A binder for the cyanobacterial protein NifX must cover a surface of mixed chemistry. Aliphatic side chains, prolines and a tryptophan offer nonpolar area to bury, but they lie among lysines, arginines and threonines, whose polar groups need either water or a partner. The starting design is a helical minibinder of 74 residues that meets this surface with its first and third helices.

Target sequence: MKVAFATTDFIHIDGHFGSAKQMALYEINDTGYQALEPMTFGGNLEQDASKQDKLEKLHAKVEALLDCTIVYVLEIGGPAAGRLINKKVTPMKSTSEEQTIAEVLDKLVQTLKGNPPPWLRKALQKSSESDLEAALEEV

Starting binder: NSPEEREERLLARALMSKLDDLAEDIEDSPRLRRLHREYREAVRKNEVTGDRVFEFYFEVFRYFEKKFDRLLNQ

The predicted pose of the binder on its target:
Amino acid sequence: MKVAFATTDFIHIDGHFGSAKQMALYEINDTGYQALEPMTFGGNLEQDASKQDKLEKLHAKVEALLDCTIVYVLEIGGPAAGRLINKKVTPMKSTSEEQTIAEVLDKLVQTLKGNPPPWLRKALQKSSESDLEAALEEV
Amino acid sequence: NSPEEREERLLARALMSKLDDLAEDIEDSPRLRRLHREYREAVRKNEVTGDRVFEFYFEVFRYFEKKFDRLLNQ
Repeated sequence: MKVAFATTDFIHIDGHFGSAKQMALYEINDTGYQALEPMTFGGNLEQDASKQDKLEKLHAKVEALLDCTIVYVLEIGGPAAGRLINKKVTPMKSTSEEQTIAEVLDKLVQTLKGNPPPWLRKALQKSSESDLEAALEEV
Repeated sequence: NSPEEREERLLARALMSKLDDLAEDIEDSPRLRRLHREYREAVRKNEVTGDRVFEFYFEVFRYFEKKFDRLLNQ
């Protein structure tokens, strides 16, 4: 599965979804995890942008995450979380700005080695169902 | 009544549908089962905001994380 983390330093899950300039990206299975090329979201995102520009950047972030199973953030607003959920991406919040990406990755690997909880099994299945639904709509 | 209010209600209903899918995962928590029923009724009556439903959604995932941590510490 593919998981994204909103981060300022590639160590801690300390990013807010709306203002994050980057996300760490990982492929995860029951044997371990592998870092992928991180996502970046424009060079001047913190300049005062129009309401229209902010909305466009939100949509672009959501589009960039559609192949992810889970997105970990420190904070996320309801509208952004709802868009992710509608696109079958599960938003989750870190426990604090000190929680590390490695801690979450280690827990996810161990969970996948064992018996994943129902919520994780459903999140993995919804990625497959989402791909099928998209393919059917394009026919 | 406004377009933003209608969109928020639609998002709250979509979230509630996802929370219904998570009912198995909270079966062992009487508190979360009660809250789930209360939020479902409030969403159906349009008596709750999307932000309140999102707060409950993340409370459910906090519960999963605590269960997960207990399993790893065994």

All structures and outcomes here are computed by prediction, not measured. Each mutant is made from the best design so far, called the incumbent, and compared with it. Changes always refer to the binder.

The first mutant is L22A+Y57L. Leu22, in helix 1, rests on target Trp119, while Tyr57, in helix 3, lies against target Ile85 and Pro91. The pair appears detrimental to predicted binding, and the starting design remains the incumbent. No reliable bound arrangement emerges. Both changes remove bulk from nonpolar contacts, a plausible cause, although their shares cannot be separated here.

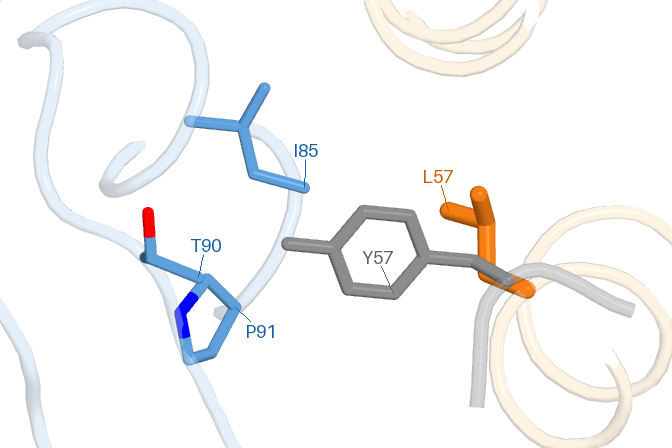
Y57L, overlaid on the earlier design's pose, with the old side chain in gray, the new one in orange and target Ile85, Thr90 and Pro91 in blue. These views use one predicted model apiece and draw its polar contacts as dashes; the text follows the consensus of the predictions, so the two can differ.

F64L+L72E alters helix 3, where Phe64 touches target Trp119 and Leu72 meets target Lys107 and Gln110. In the presence of these changes, modelled binding appears essentially unaffected, and neither is kept. Leu64 still reaches the tryptophan, Glu72 only grazes the glutamine, and binder Arg62 no longer sits near the like charge of target Lys93. An aromatic ring seems dispensable at position 64, though opposing effects could be cancelling.

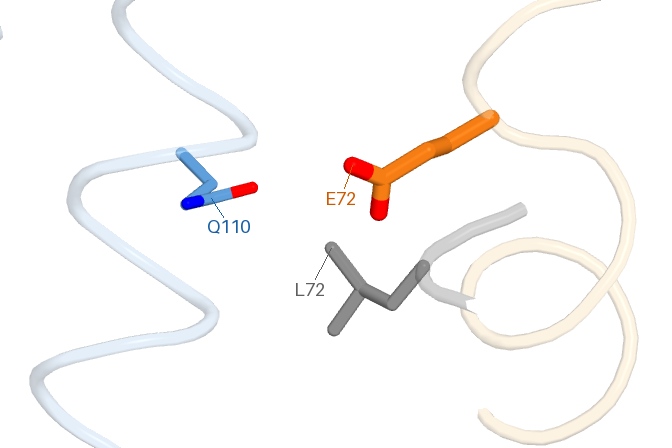
L72E beside target Gln110, with the old binder overlaid on the new pose.

In E7K+Y57R, the helix 1 glutamate that forms a salt bridge with target Arg83 becomes lysine, and the tyrosine on target Ile85 and Pro91 becomes arginine. Introducing the pair decreases predicted affinity, so it is set aside. The binder cannot be placed with confidence. Repulsion from target Arg83, a charge on a nonpolar patch, or both may be responsible.

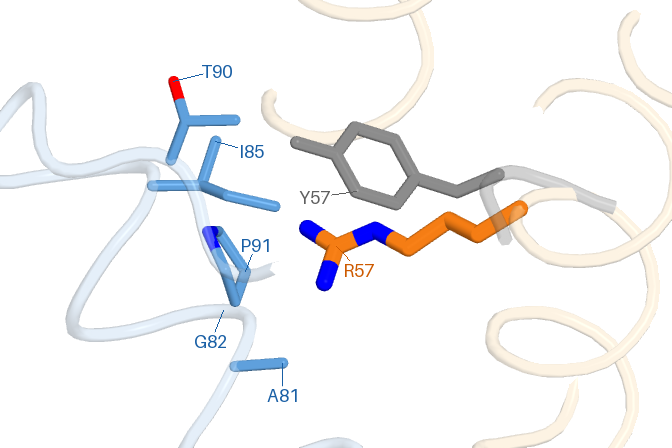
Y57R, overlaid on the earlier design's pose, near target Ala81, Ile85 and Pro91.

F58I+R62Q changes two residues a turn apart in helix 3. Phe58 spans target Ile76, Pro91, Met92 and Lys93, and Arg62 lies close to that same lysine. The combination appears inconsequential for predicted binding and is not adopted. Ile58 retains only the lysine contact, Gln62 has no stable partner, and binder Lys18 gains a hydrogen bond to target Thr90. Relief of charge repulsion may offset the lost packing.

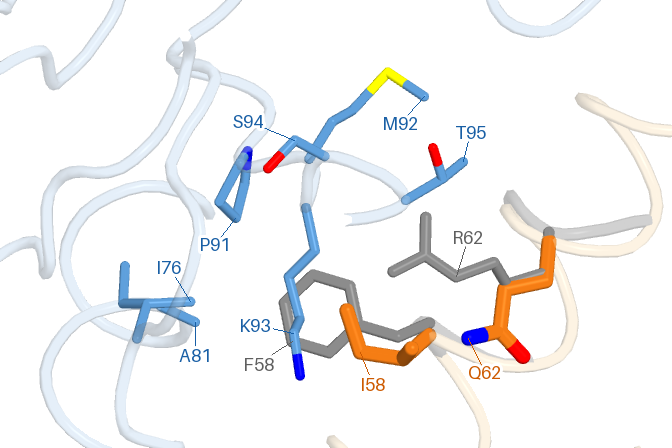
F58I+R62Q with target Ile76, Pro91, Met92 and Lys93.

G50L+F61M also lies in helix 3. Gly50 makes no lasting contact, whereas Phe61 touches target Thr90, Met92 and Trp119. With these changes present, computed binding appears enhanced, and this mutant becomes the incumbent. Leu50 now covers target Gly78 and Pro79, and Met61 keeps the contact with target Met92. Target Ile85 gains binder Phe54 as a partner but largely loses binder Leu15. Newly buried surface at position 50 is a likely contributor, but neither change is tested alone.

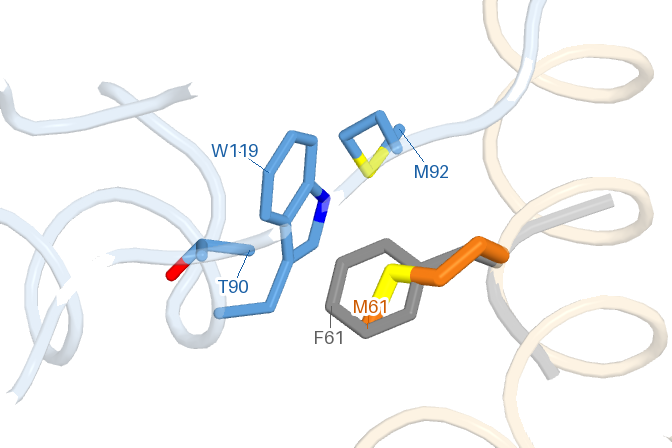
F61M among target Thr90, Met92 and Trp119.

D51H replaces a helix 3 aspartate that hydrogen-bonds to the backbone of target Gly78. Introducing it leaves predicted affinity about the same, and the incumbent stands. His51 finds no steady partner, and binder Phe54 leaves target Ile85. The hydrogen bond probably contributes little, as is common where water can serve equally well.

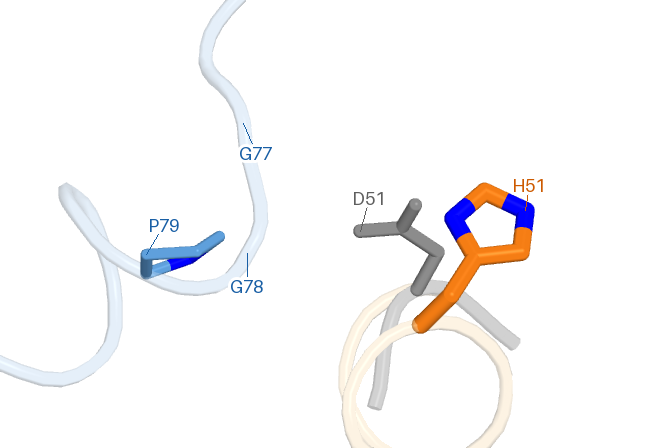
D51H near target Gly77, Gly78 and Pro79.

L11F enlarges a helix 1 residue that lies on target Pro79 and Gly82. The change appears inconsequential for modelled binding, so leucine stays. The ring contacts target Gly82 and Arg83, while binder Lys18 comes near the like charge of target Lys126. One contact seems to have been traded for another without net gain.

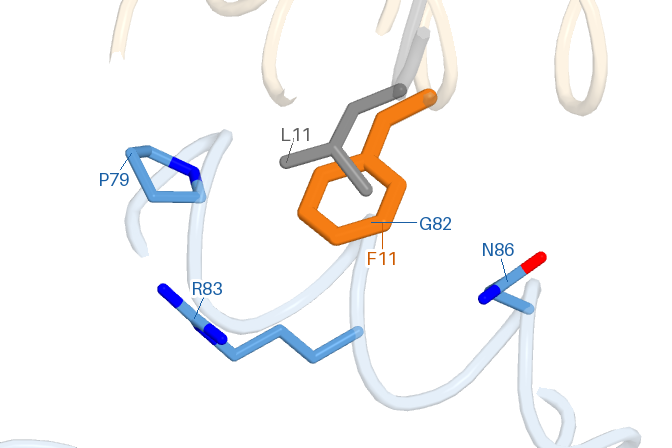
L11F with target Pro79, Gly82, Arg83 and Asn86.

L22A, now alone, shortens the helix 1 leucine that rests on target Trp119. In its presence, predicted binding appears diminished, and the incumbent is retained. Ala22 falls short of the tryptophan and merely brushes target Lys122. This single change suggests that covering the indole ring from position 22 matters in its own right.

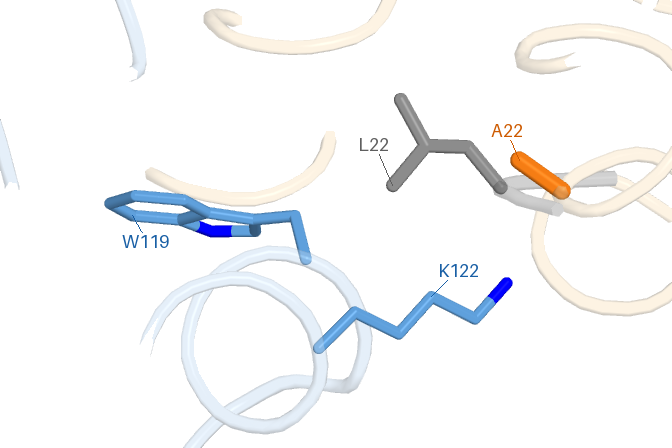
L22A beside target Trp119 and Lys122.

L15V alters a helix 1 leucine that makes only glancing contact with target Ile85 in the incumbent. Introducing valine increases predicted affinity, and the change is carried forward. Though shorter, Val15 packs against that isoleucine. Its branch, closer to the backbone, probably suits the available space better.

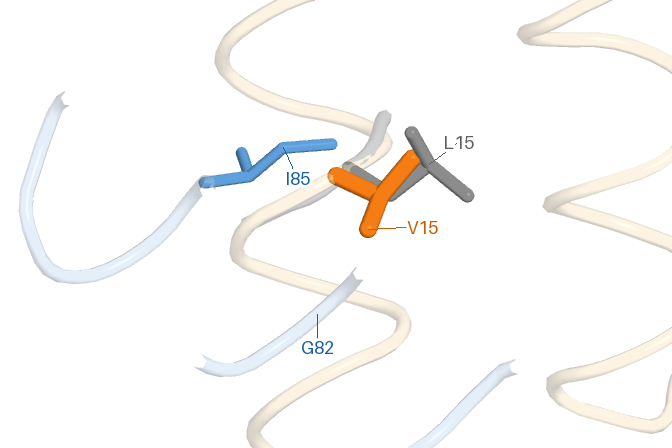
L15V with target Gly82 and Ile85.

F64I replaces the helix 3 phenylalanine that leans on target Trp119. The change appears strongly beneficial to predicted binding and gives a new incumbent. Ile64 still touches the tryptophan, and the contacts that differ lie elsewhere. Binder Asp21 gains a salt bridge to target Lys126, binder Glu24 meets target Pro118, and binder Asp25 hydrogen-bonds to the backbone of target Trp119. Losses include the salt bridge from binder Asp25 to target Lys122 and the hydrogen bond of binder Asp51. A more compact residue may let helix 1 settle around the tryptophan. Leucine brought no such gain, so either the shape of isoleucine matters or the accompanying L72E masked a benefit.

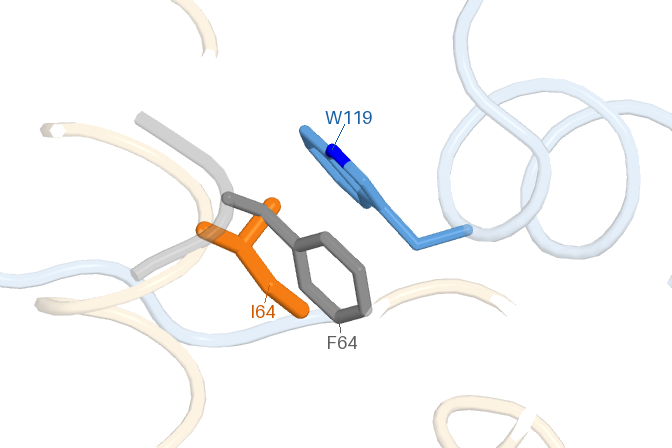
F64I beside target Trp119.

E4D shortens a glutamate near the start of helix 1 that just reaches target Lys51. With this change, computed binding appears unaffected, and Glu4 stays. Asp4 makes no persistent contact, which suggests that so marginal an interaction is worth little.

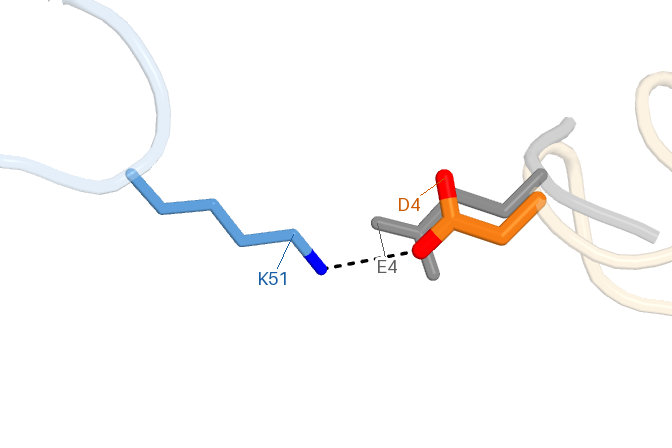
E4D near target Lys51.

F54W enlarges a helix 3 ring that lies over target Ile76, Gly77, Gly78 and Ala81. Introducing tryptophan decreases predicted affinity, and the change is dropped. Yet Trp54 hydrogen-bonds to the backbone of target Ile76, keeps most of the packing and reaches target Pro91. The contacts do not explain the result, although the larger ring may hinder close approach to this glycine-rich stretch.

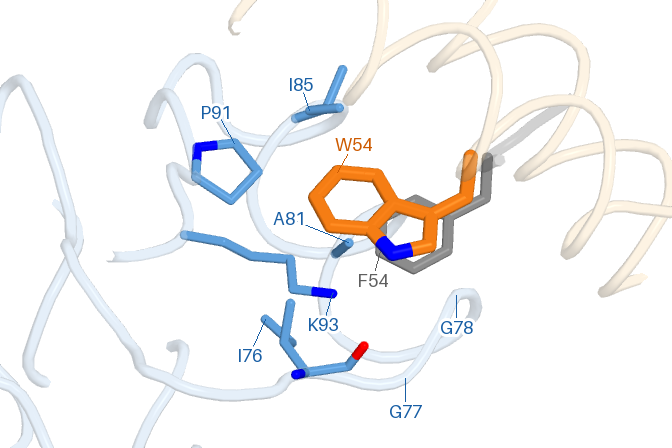
F54W with target Ile76, Gly78, Ala81 and Pro91.

D25I+L72W changes both contact helices. Asp25 lies against target Pro118 and Trp119 and hydrogen-bonds to the latter's backbone, while Leu72 touches target Lys107. The pair appears severely detrimental to modelled binding and is discarded. Ile25 preserves the packing but cannot make the hydrogen bond, and Trp72 shifts to target Gln110 and Thr111. Binder Asp21 and Glu24 also lose their salt bridges. Disruption of this acidic cluster is a likely cause, though the bulk of Trp72 may contribute.

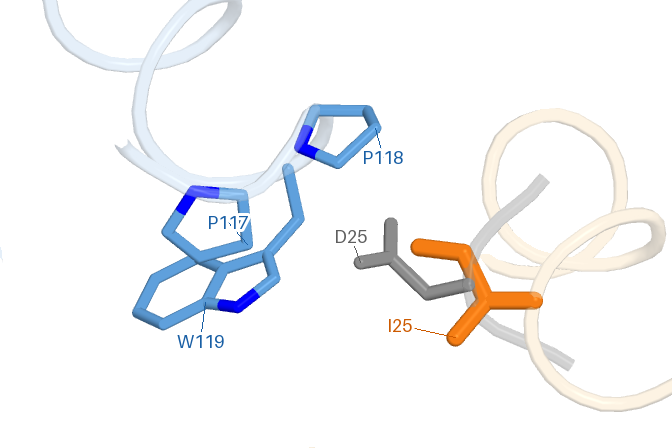
D25I with target Pro117, Pro118 and Trp119.

F68Q puts an amide in place of a helix 3 ring that contacts target Thr111 and Pro117. In its presence, predicted binding appears enhanced, and the mutant takes over as incumbent. Gln68 hydrogen-bonds to the threonine, whose polar character is probably better matched by an amide than by a phenyl ring.

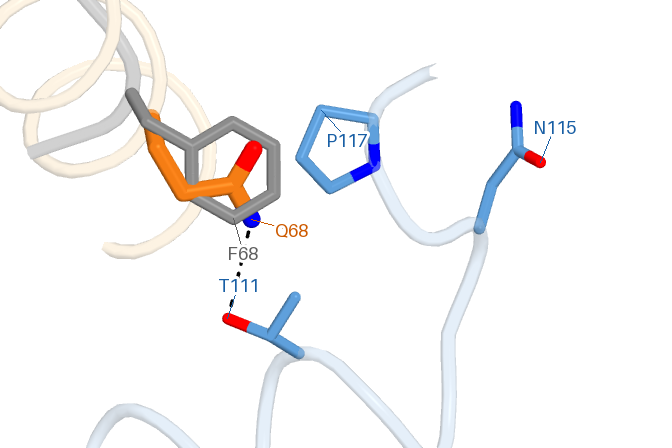
F68Q near target Thr111, Asn115 and Pro117.

D51T revisits the helix 3 aspartate, which by now only skims target Gly78. Introducing threonine leaves expected affinity essentially unchanged, and the aspartate is kept. Thr51 has no stable contact, while binder Arg62 comes to touch target Thr95. As with histidine, the result suggests that little depends on this position.

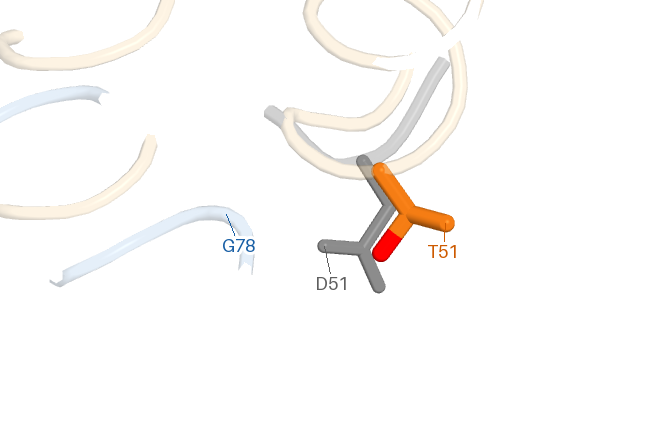
D51T beside target Gly78.

A12I+F54V enlarges a helix 1 alanine that has no regular contact with the target and shrinks the helix 3 ring on target Ile76, Gly77, Gly78 and Ala81. The pair appears beneficial to predicted binding, and both changes are kept. Val54 retains target Gly78 and Ala81, and Ile12 stays out of contact. Binder Phe58 gains target Ala81, and binder Leu11 exchanges target Pro79 for Asn86. A smaller residue at position 54 may allow closer seating, consistent with the tryptophan result, but Ile12 could also act through the binder's own packing.

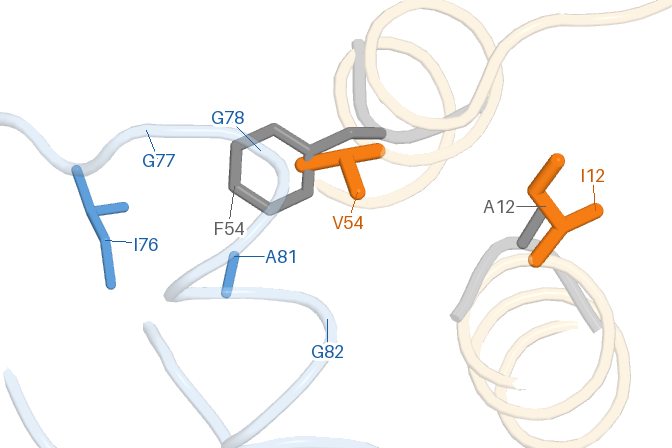
A12I+F54V with target Ile76, Gly78, Ala81 and Gly82.

This incumbent is the best design of the series. It carries A12I+L15V+G50L+F54V+F61M+F64I+F68Q, its interface is modelled with confidence, and its predicted binding is far better than that of the start.

Final binder: NSPEEREERLLIRAVMSKLDDLAEDIEDSPRLRRLHREYREAVRKNEVTLDRVVEFYFEVMRYIEKKQDRLLNQ

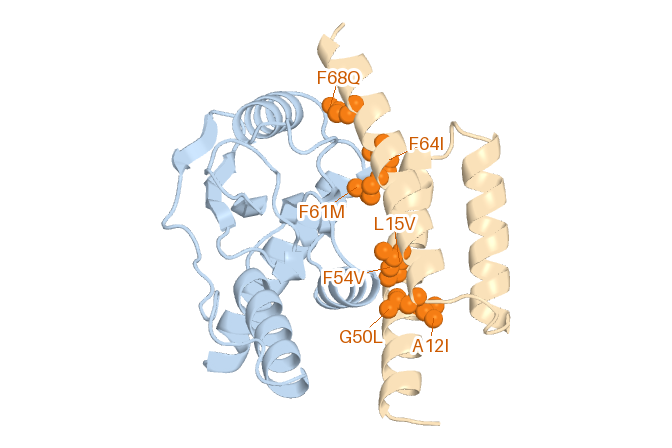
The whole final complex, with the target in pale blue, the binder in pale orange and the side chains that differ from the start as orange spheres.

The predictions favor a binder that covers two nonpolar regions of NifX with side chains of fitting size. Target Trp119 is surrounded by binder Leu22, Met61 and Ile64, and single changes support leucine over alanine at 22 and isoleucine over phenylalanine at 64. The target surface from Gly78 to Pro91 takes aliphatic residues at binder positions 15, 50 and 54, alongside the rings of Tyr57 and Phe58. Of these five, only Val15 shows its advantage in isolation.

Around these regions, the predictions favor polar partners: Gln68 for target Thr111, and the acidic binder residues 21, 24 and 25 near target Lys122 and the backbone of Trp119. The best design also keeps binder Glu7 paired with target Arg83, whereas binder positions 4, 11 and 51 tolerate the changes tried. The predictions argue against truncating Leu22 or placing tryptophan at 54 and, on the evidence of paired changes only, against replacing Tyr57, reversing the charge at 7, or combining a nonpolar residue at 25 with a bulky one at 72.